Target, a HEAT repeat domain-containing protein from Pseudomonas: MSMYSRFDVCISRYADDEVPTDYWSDVEVVNASGILEEFSDTDWSELLAAVNGKSEFWILRMCESMGSVADERALAVLLDLMFHESETVRYAALDAIRSMTSSGVEAGKCFALIASAIERAKQENNQAGRVSVLNLEHLLTSR

Starting design, a 63-residue minibinder: SPLSKEEAGEIIKELLEENPPEEAARKAIKEFKEKIREAGESPVLSEDYIDALFLLSDILRDQ

Co-folded model of the target and the binder:
């Protein structure tokens, strides 16, 4: 079984609700991140090809697992999601990017695209998402 | 090159003529990925794909 398939099985167990369980948040998200750290180029390509066909809840669990993954290929997936039709998905992707930049992943080459997504998110009147977006903007501009 | 800057620009402009900017962006991204994959490449590894996303952002900003 490929590492992509192992990841899909792991995420799918926790993809039936918008709000994750305590067990996901405390335990299984780390396992999911560990699987991502073993992804080959083929696994990342499969994920990018599949992600927009996944349910919103699946995508939320994925984003939550990516924040600690120091890999630019995860950034490619998250940049795609910044154009997702769901505001909840767009905020989850931006928060994962914020977490990755706090962990030292270089996002600077994609700054213009991220900045455009930040400006749109500021206009969407979601207080919790707005705080995360402003924190990301600060991190990108102070580098 | 599976997706030149000129091809990406044409895709974006055509979609903006027929769609609101947000929908045009989503459709453009879908077409970019399809063109890269049709050429046997992976979008996640493709500088052409990332460059197309930069072009999309620039065009949307100028709208």

The site in question lay mostly on target helices. It took in a stretch from Asp41 to Ala49, another from Glu72 to Phe83, and a third running from the loop residues Lys109 and Cys110 to Arg120, mixing hydrophobic and charged side chains. All structures and binding outcomes here came from computed models of the complex, not from measurements.

Each round made one mutation in the binder and compared it with the reference, meaning the best design up to that point. The first reference was the starting design, which had no reliable modelled position on the target.

## Round 1: Tyr49 to Ser

Changing Tyr49 to Ser, in the binder's third helix, was predicted to weaken binding. A large aromatic ring gave way to a small polar group, but neither version docked convincingly, so the loss could not be traced to a contact.

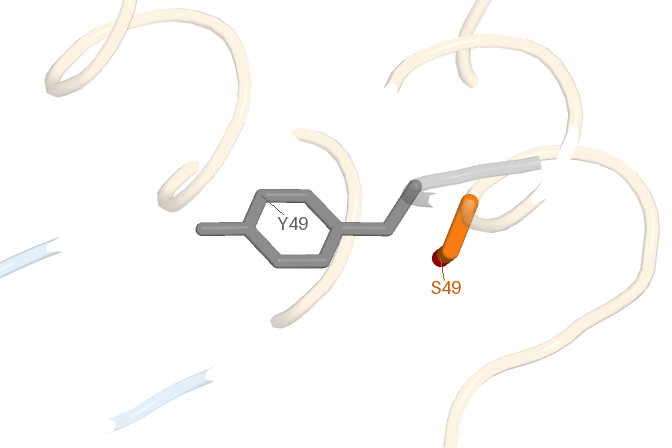
Tyr49 to Ser, with the old binder overlaid on the new pose and no target residue near enough to draw; in these close-ups the old side chain is gray, the new one orange and target residues blue. Only one of the repeated predictions is pictured each time, with dashes for its possible hydrogen bonds; some don't hold up in repeat predictions, and the text doesn't count them.

## Round 2: Tyr49 to Lys

With Tyr49 mutated to Lys, predicted affinity was lower. A long, positively charged side chain also left the placement uncertain, and Tyr49 stayed.

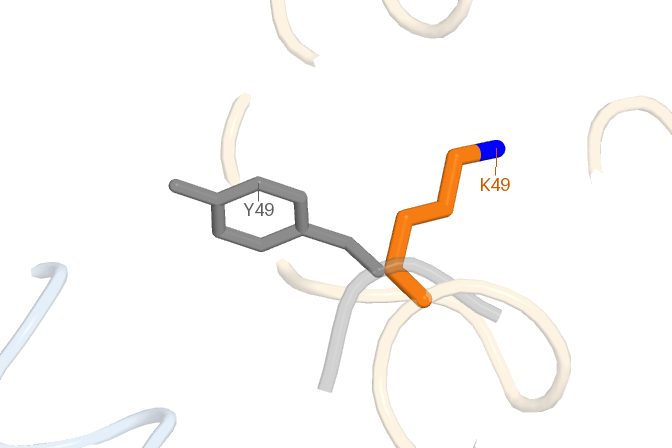
Tyr49 to Lys, with the old binder overlaid on the new pose and no target residue within drawing range.

## Round 3: Lys33 to Arg

Lys33 to Arg, in the binder's second helix, was predicted to diminish binding. Arginine kept the positive charge and spread it over a broader group, but there was no dependable complex from which to read a cause.

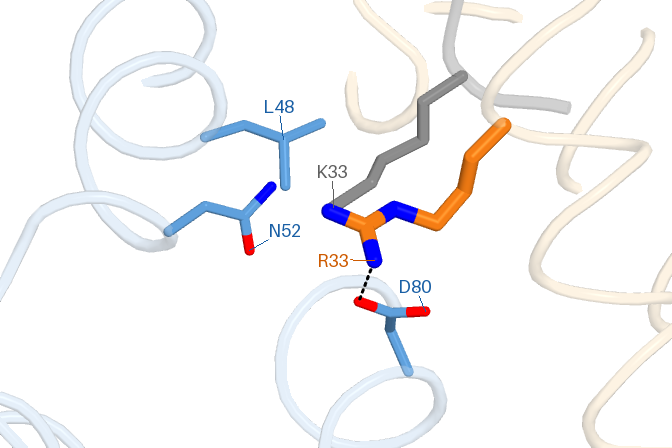
Lys33 to Arg, shown with target Leu48, Asn52 and Asp80.

## Round 4: Ala25 to Leu

The Ala25 to Leu variant was predicted to bind more weakly. Extra hydrophobic bulk on the second helix did not settle the binder onto the target, and alanine was retained.

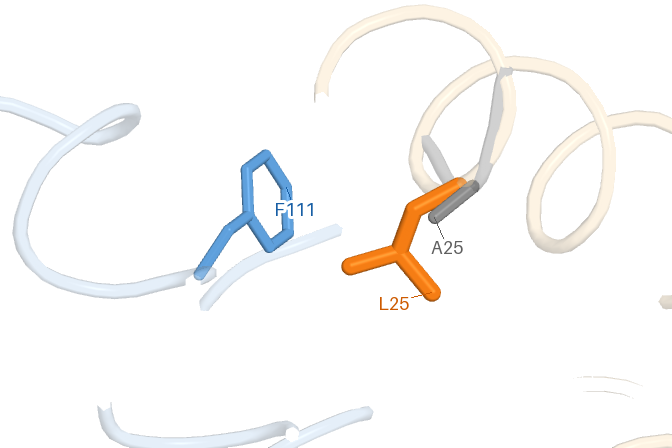
Ala25 to Leu near target Phe111, with the old binder overlaid on the new pose.

## Round 5: Ser57 to Ala

Mutating Ser57 to Ala lowered predicted affinity. This removed a hydroxyl from the third helix, though with both placements uncertain, its role could not be assigned.

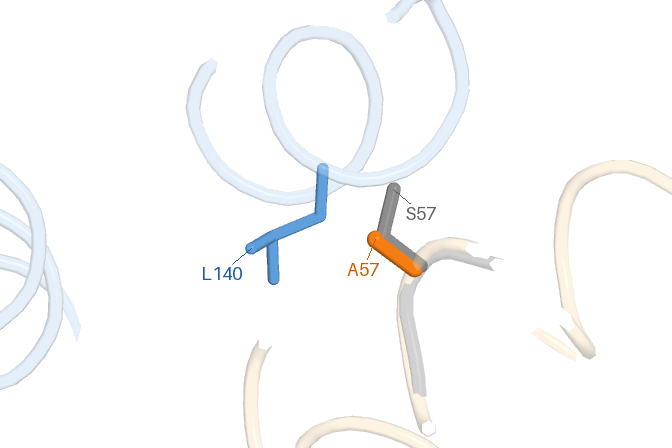
Ser57 to Ala near target Leu140, with the old binder overlaid on the new pose.

## Round 6: Leu45 to Asp

Leu45 to Asp was predicted to weaken binding. It put a negative charge in the loop between the binder's second and third helices. Again there were no trustworthy contacts to compare, and the starting design remained the reference.

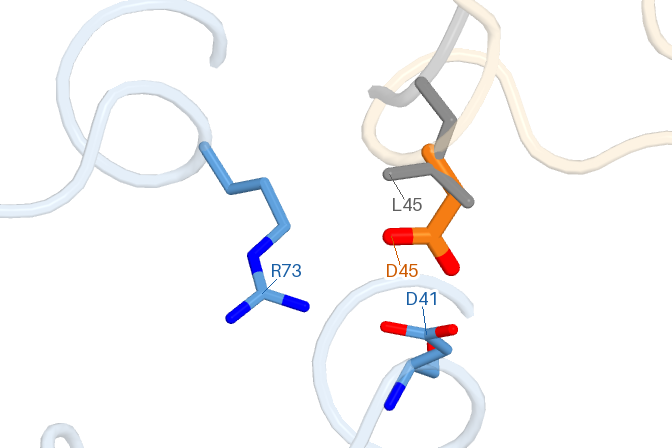
Leu45 to Asp, shown with target Asp41 and Arg73.

## Round 7: Arg37 to Tyr

Arg37 to Tyr, in the second helix, was predicted to boost binding greatly, and the variant became the reference. The binder now took up a well-defined position, with Tyr37 just brushing target Leu48 and Ala49.

An aromatic ring plausibly suited that nonpolar patch better than a charged arginine did. Such light contact could not explain the whole gain, however, and the tyrosine may have helped by favoring an arrangement in which other residues engaged.

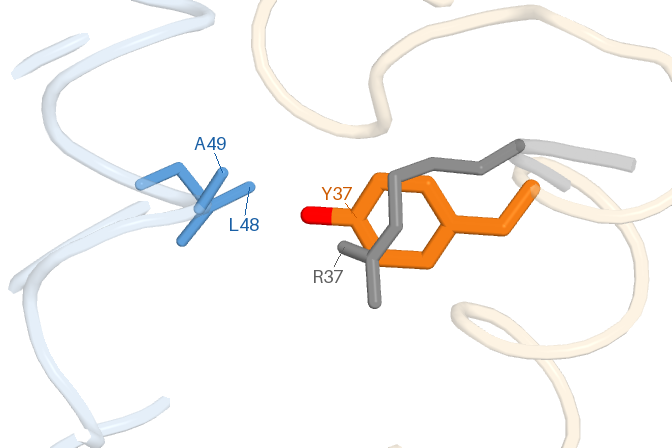
Arg37 to Tyr, shown with target Leu48 and Ala49.

## Round 8: Glu22 to Asp

Predicted affinity was far lower when Glu22 was changed to Asp. From the second helix, Glu22 had rested against target Phe83 and Arg120 and formed a salt bridge with the arginine. With aspartate, the binder no longer had a reliable placement. The charge was the same but the side chain was one methylene shorter, which suggested that reach mattered.

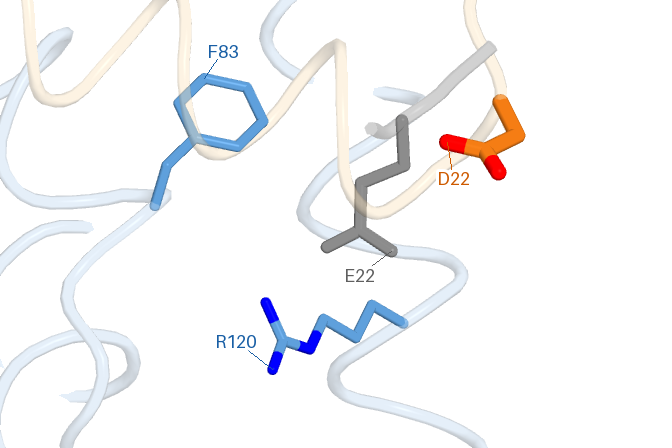
Glu22 to Asp beside target Phe83 and Arg120, with the variant overlaid on the earlier design's pose.

## Round 9: Arg61 to Tyr

The Arg61 to Tyr variant was predicted to bind more weakly. Near the end of the third helix, Arg61 had only grazed target Ala112, whereas tyrosine lay against target Phe111. That aromatic pairing looked reasonable, so the contacts did not account for the loss. Arg61 was kept.

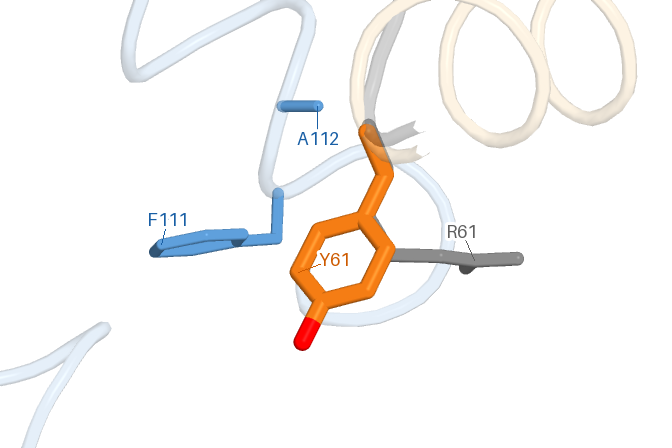
Arg61 to Tyr, shown with target Phe111 and Ala112.

## Round 10: Tyr37 to His

Tyr37 to His was predicted to diminish binding sharply. The tyrosine's light touch on target Leu48 and Ala49 disappeared, and histidine found no consistent partner. Since both arginine and histidine fared much worse here, the position seemed to prefer a large, uncharged ring, although the penalty was out of proportion to the contact lost.

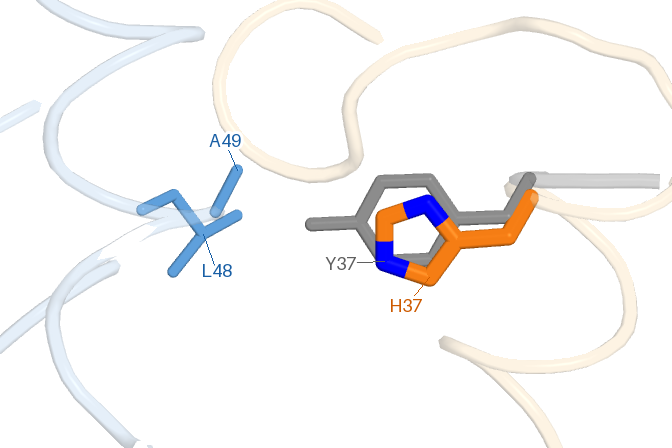
Tyr37 to His, shown with target Leu48 and Ala49.

## Round 11: Ile50 to His

With Ile50 mutated to His, predicted affinity was higher. Isoleucine, on the third helix, had scarcely reached target Ala76, while histidine packed against it. The flat ring probably fitted this spot better, and its polarity may have suited the neighborhood of target Glu72. The new reference carried Tyr37 and His50.

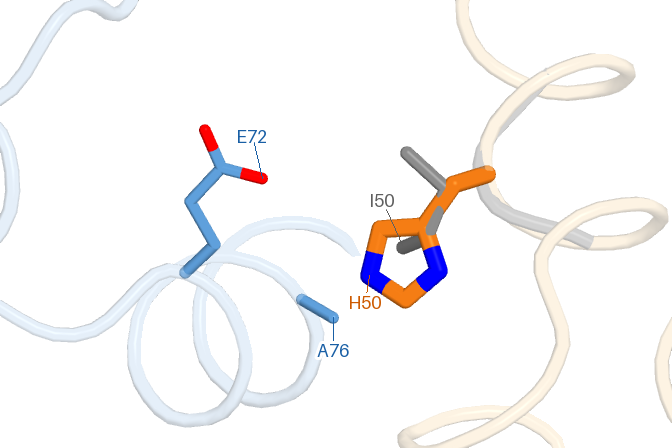
Ile50 to His, shown with target Glu72 and Ala76.

## Round 12: Lys33 to Asn

Lys33 to Asn was predicted to weaken binding substantially. Lysine had lain against target Asp80 and formed a salt bridge with it, but the shorter, neutral asparagine made only glancing contact. Losing the charge pair was the likely cause. Charge may not have been the whole story, since arginine had also been unfavorable, albeit in the poorly placed starting design.

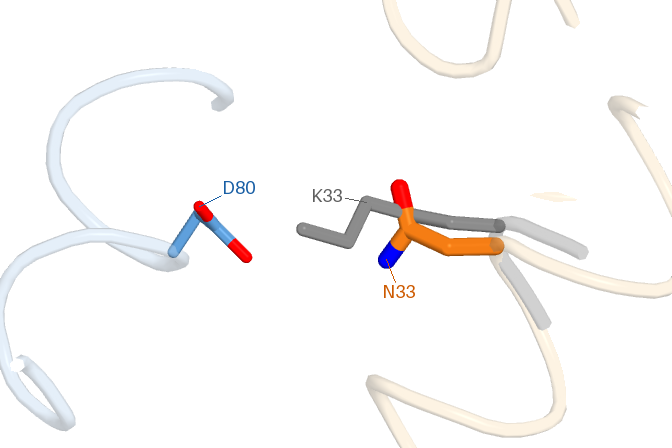
Lys33 to Asn, shown with target Asp80.

## Round 13: Ser57 to Ala

Ser57 to Ala, now made in the current reference, was predicted to bind much more weakly. The serine had sat against target Cys110 and hydrogen-bonded to the backbone of target Ala112 and Leu113. Alanine has no hydroxyl to do this, and the variant lost its defined position altogether. This pointed to Ser57 as an anchor where the target's loop entered a helix.

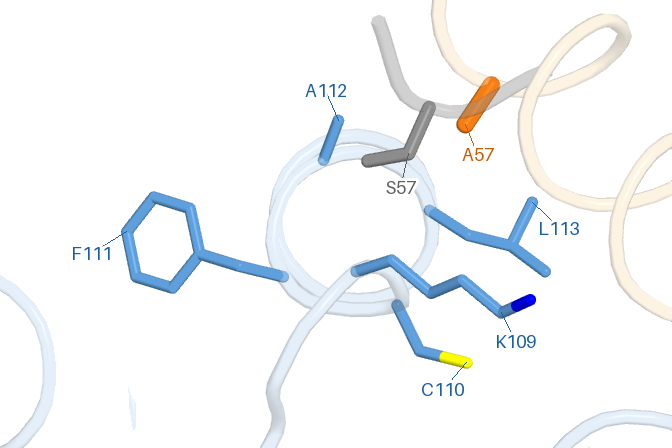
Ser57 to Ala, shown with target Lys109 through Leu113.

## Round 14: Leu45 to Asn

Changing Leu45 to Asn was predicted to strengthen binding, and Asn45 joined Tyr37 and His50 in the reference. Leucine had simply leaned on target Asp41. Asparagine kept that contact and added a hydrogen bond to the same residue's backbone.

Elsewhere, binder Leu53 came to rest on target Ala76 and binder Ser57 gained a hydrogen bond to the backbone of target Cys110, while binder Ser42 lost one to target Ser45. The benefit may therefore have been spread across the interface. A neutral amide plausibly suited this acidic neighbor better than the aspartate of round 6, though that was tested in a different background.

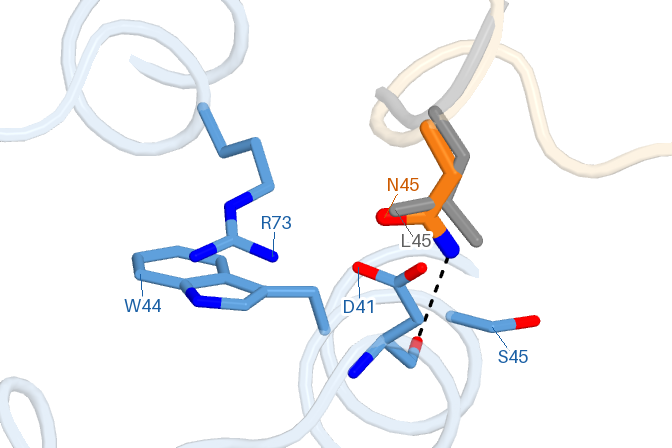
Leu45 to Asn, shown with target Asp41, Trp44, Ser45 and Arg73.

## Round 15: Ser57 to Asn

Predicted affinity fell steeply with Ser57 to Asn. Serine had hydrogen-bonded to the backbone of target Cys110, Ala112 and Leu113. Asparagine bonded to the backbone of target Lys109, Phe111, Ala112 and Leu113, and packed against Cys110 and Ala112.

On paper that looked at least as good, so the contacts alone did not explain the drop. Possibly the larger amide fitted less comfortably in a space suited to a hydroxyl.

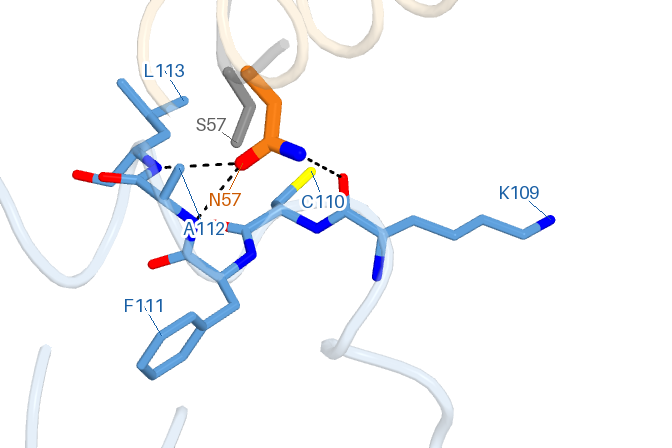
Ser57 to Asn, shown with target Lys109 through Leu113.

## Round 16: Ser57 to Tyr

Ser57 to Tyr was predicted to diminish binding greatly. The binder shifted, and the serine's backbone hydrogen bonds were gone. Tyrosine instead bonded to the backbone of target Leu79 and nestled among target Leu79, Met82, Phe83, Leu113 and Ala117.

Binder Ser42 regained its hydrogen bond to target Ser45 and binder His50 met target Arg73, but binder Leu56 and Leu60 both came off target Leu113. The ring apparently could not be accommodated without disturbing its neighbors' packing.

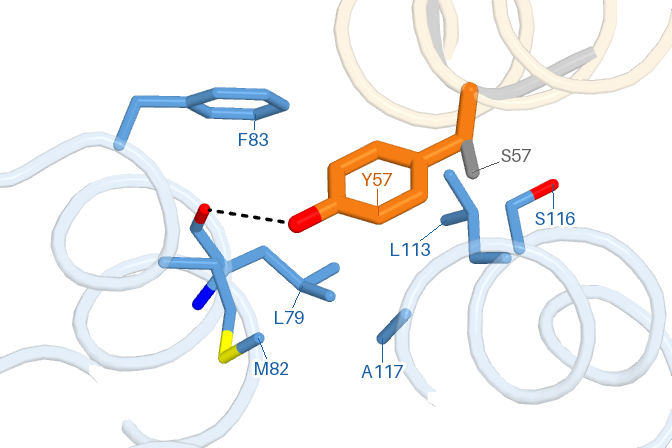
Ser57 to Tyr among target Leu79, Met82, Phe83, Leu113, Ser116 and Ala117, with the old binder overlaid on the new pose.

## Round 17: Phe54 to Tyr

Phe54 to Tyr left predicted affinity essentially unchanged. Either ring on the third helix lay against target Lys109 and Cys110, although with tyrosine, binder Leu53 no longer packed against target Ala76. The added hydroxyl seemed tolerated without offering anything, so the reference kept Phe54.

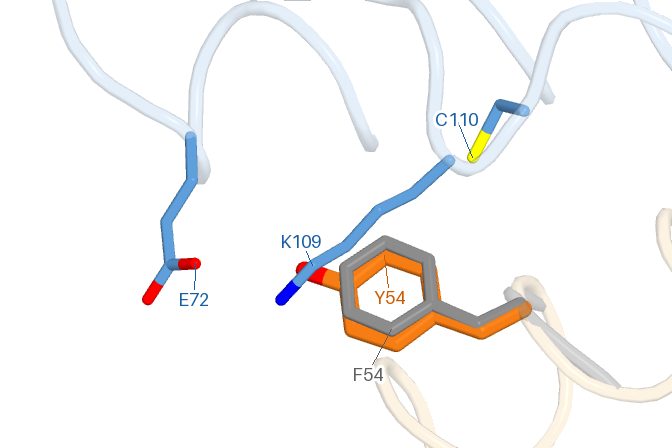
Phe54 to Tyr, shown with target Glu72, Lys109 and Cys110.

## Round 18: Leu60 to Ala

The Leu60 to Ala variant was predicted to bind far more weakly. Leucine, late in the third helix, had covered target Ala112 and Leu113, whereas alanine only skimmed Ala112. Packing was also lost between binder Ala25 and target Phe83, binder Ile29 and target Asp80, and binder Leu53 and target Ala76. The leucine's bulk thus appeared to help seat both helices.

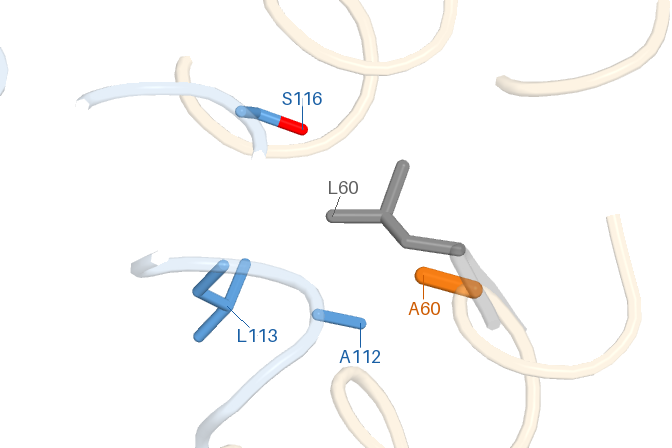
Leu60 to Ala, shown with target Ala112, Leu113 and Ser116.

## The resulting design

The best design came from round 14. It combined Arg37 to Tyr, Ile50 to His and Leu45 to Asn, and was predicted to bind far more tightly than the start, with a well-defined interface.

Final sequence: SPLSKEEAGEIIKELLEENPPEEAARKAIKEFKEKIYEAGESPVNSEDYHDALFLLSDILRDQ

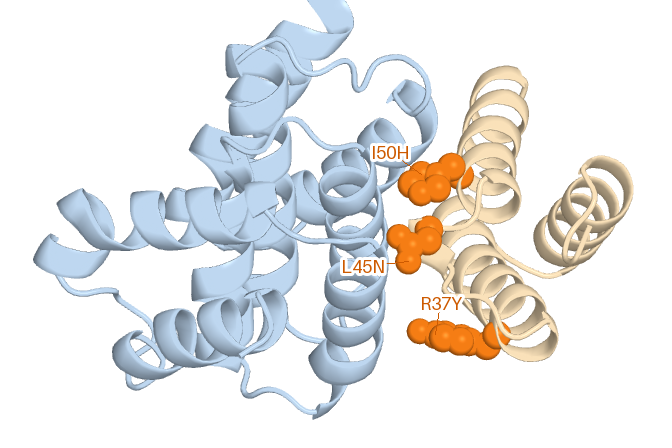
The whole final complex, with the target pale blue, the binder pale orange and the side chains that differ from the start as orange spheres.

## What this target wanted

The predictions favored a small hydroxyl at binder position 57, hydrogen-bonded to the target backbone at Cys110, Ala112 and Leu113. Around it they favored hydrophobic packing: binder Leu56 and Leu60 on target Leu113, binder Leu53 on target Ala76, and a Phe or Tyr at binder position 54 against target Lys109 and Cys110. Binder His50, which ended up against target Glu72, was preferred to isoleucine.

On the second helix, the models favored long charged side chains, with binder Glu22 paired to target Arg120 and binder Lys33 to target Asp80. Between them, binder Ala25, Arg26 and Ile29 covered target Phe83. Tyrosine was strongly preferred at binder position 37, even though it was not among the final model's main contacts. In the binder's loop, the neutral amide of Asn45 suited the backbone of target Asp41, while binder Ser42, Pro43 and Val44 packed against the surface formed by target Trp44, Ser45, Leu48 and Arg73.

The predictions argued against shortening either salt-bridging side chain, trimming Leu60, swapping Tyr37 for histidine, and removing the hydroxyl or adding bulk at position 57. Extra contacts at positions 57 and 61 came with lower predicted affinity, so a side chain that fitted the existing arrangement was favored over one that merely touched more of the target.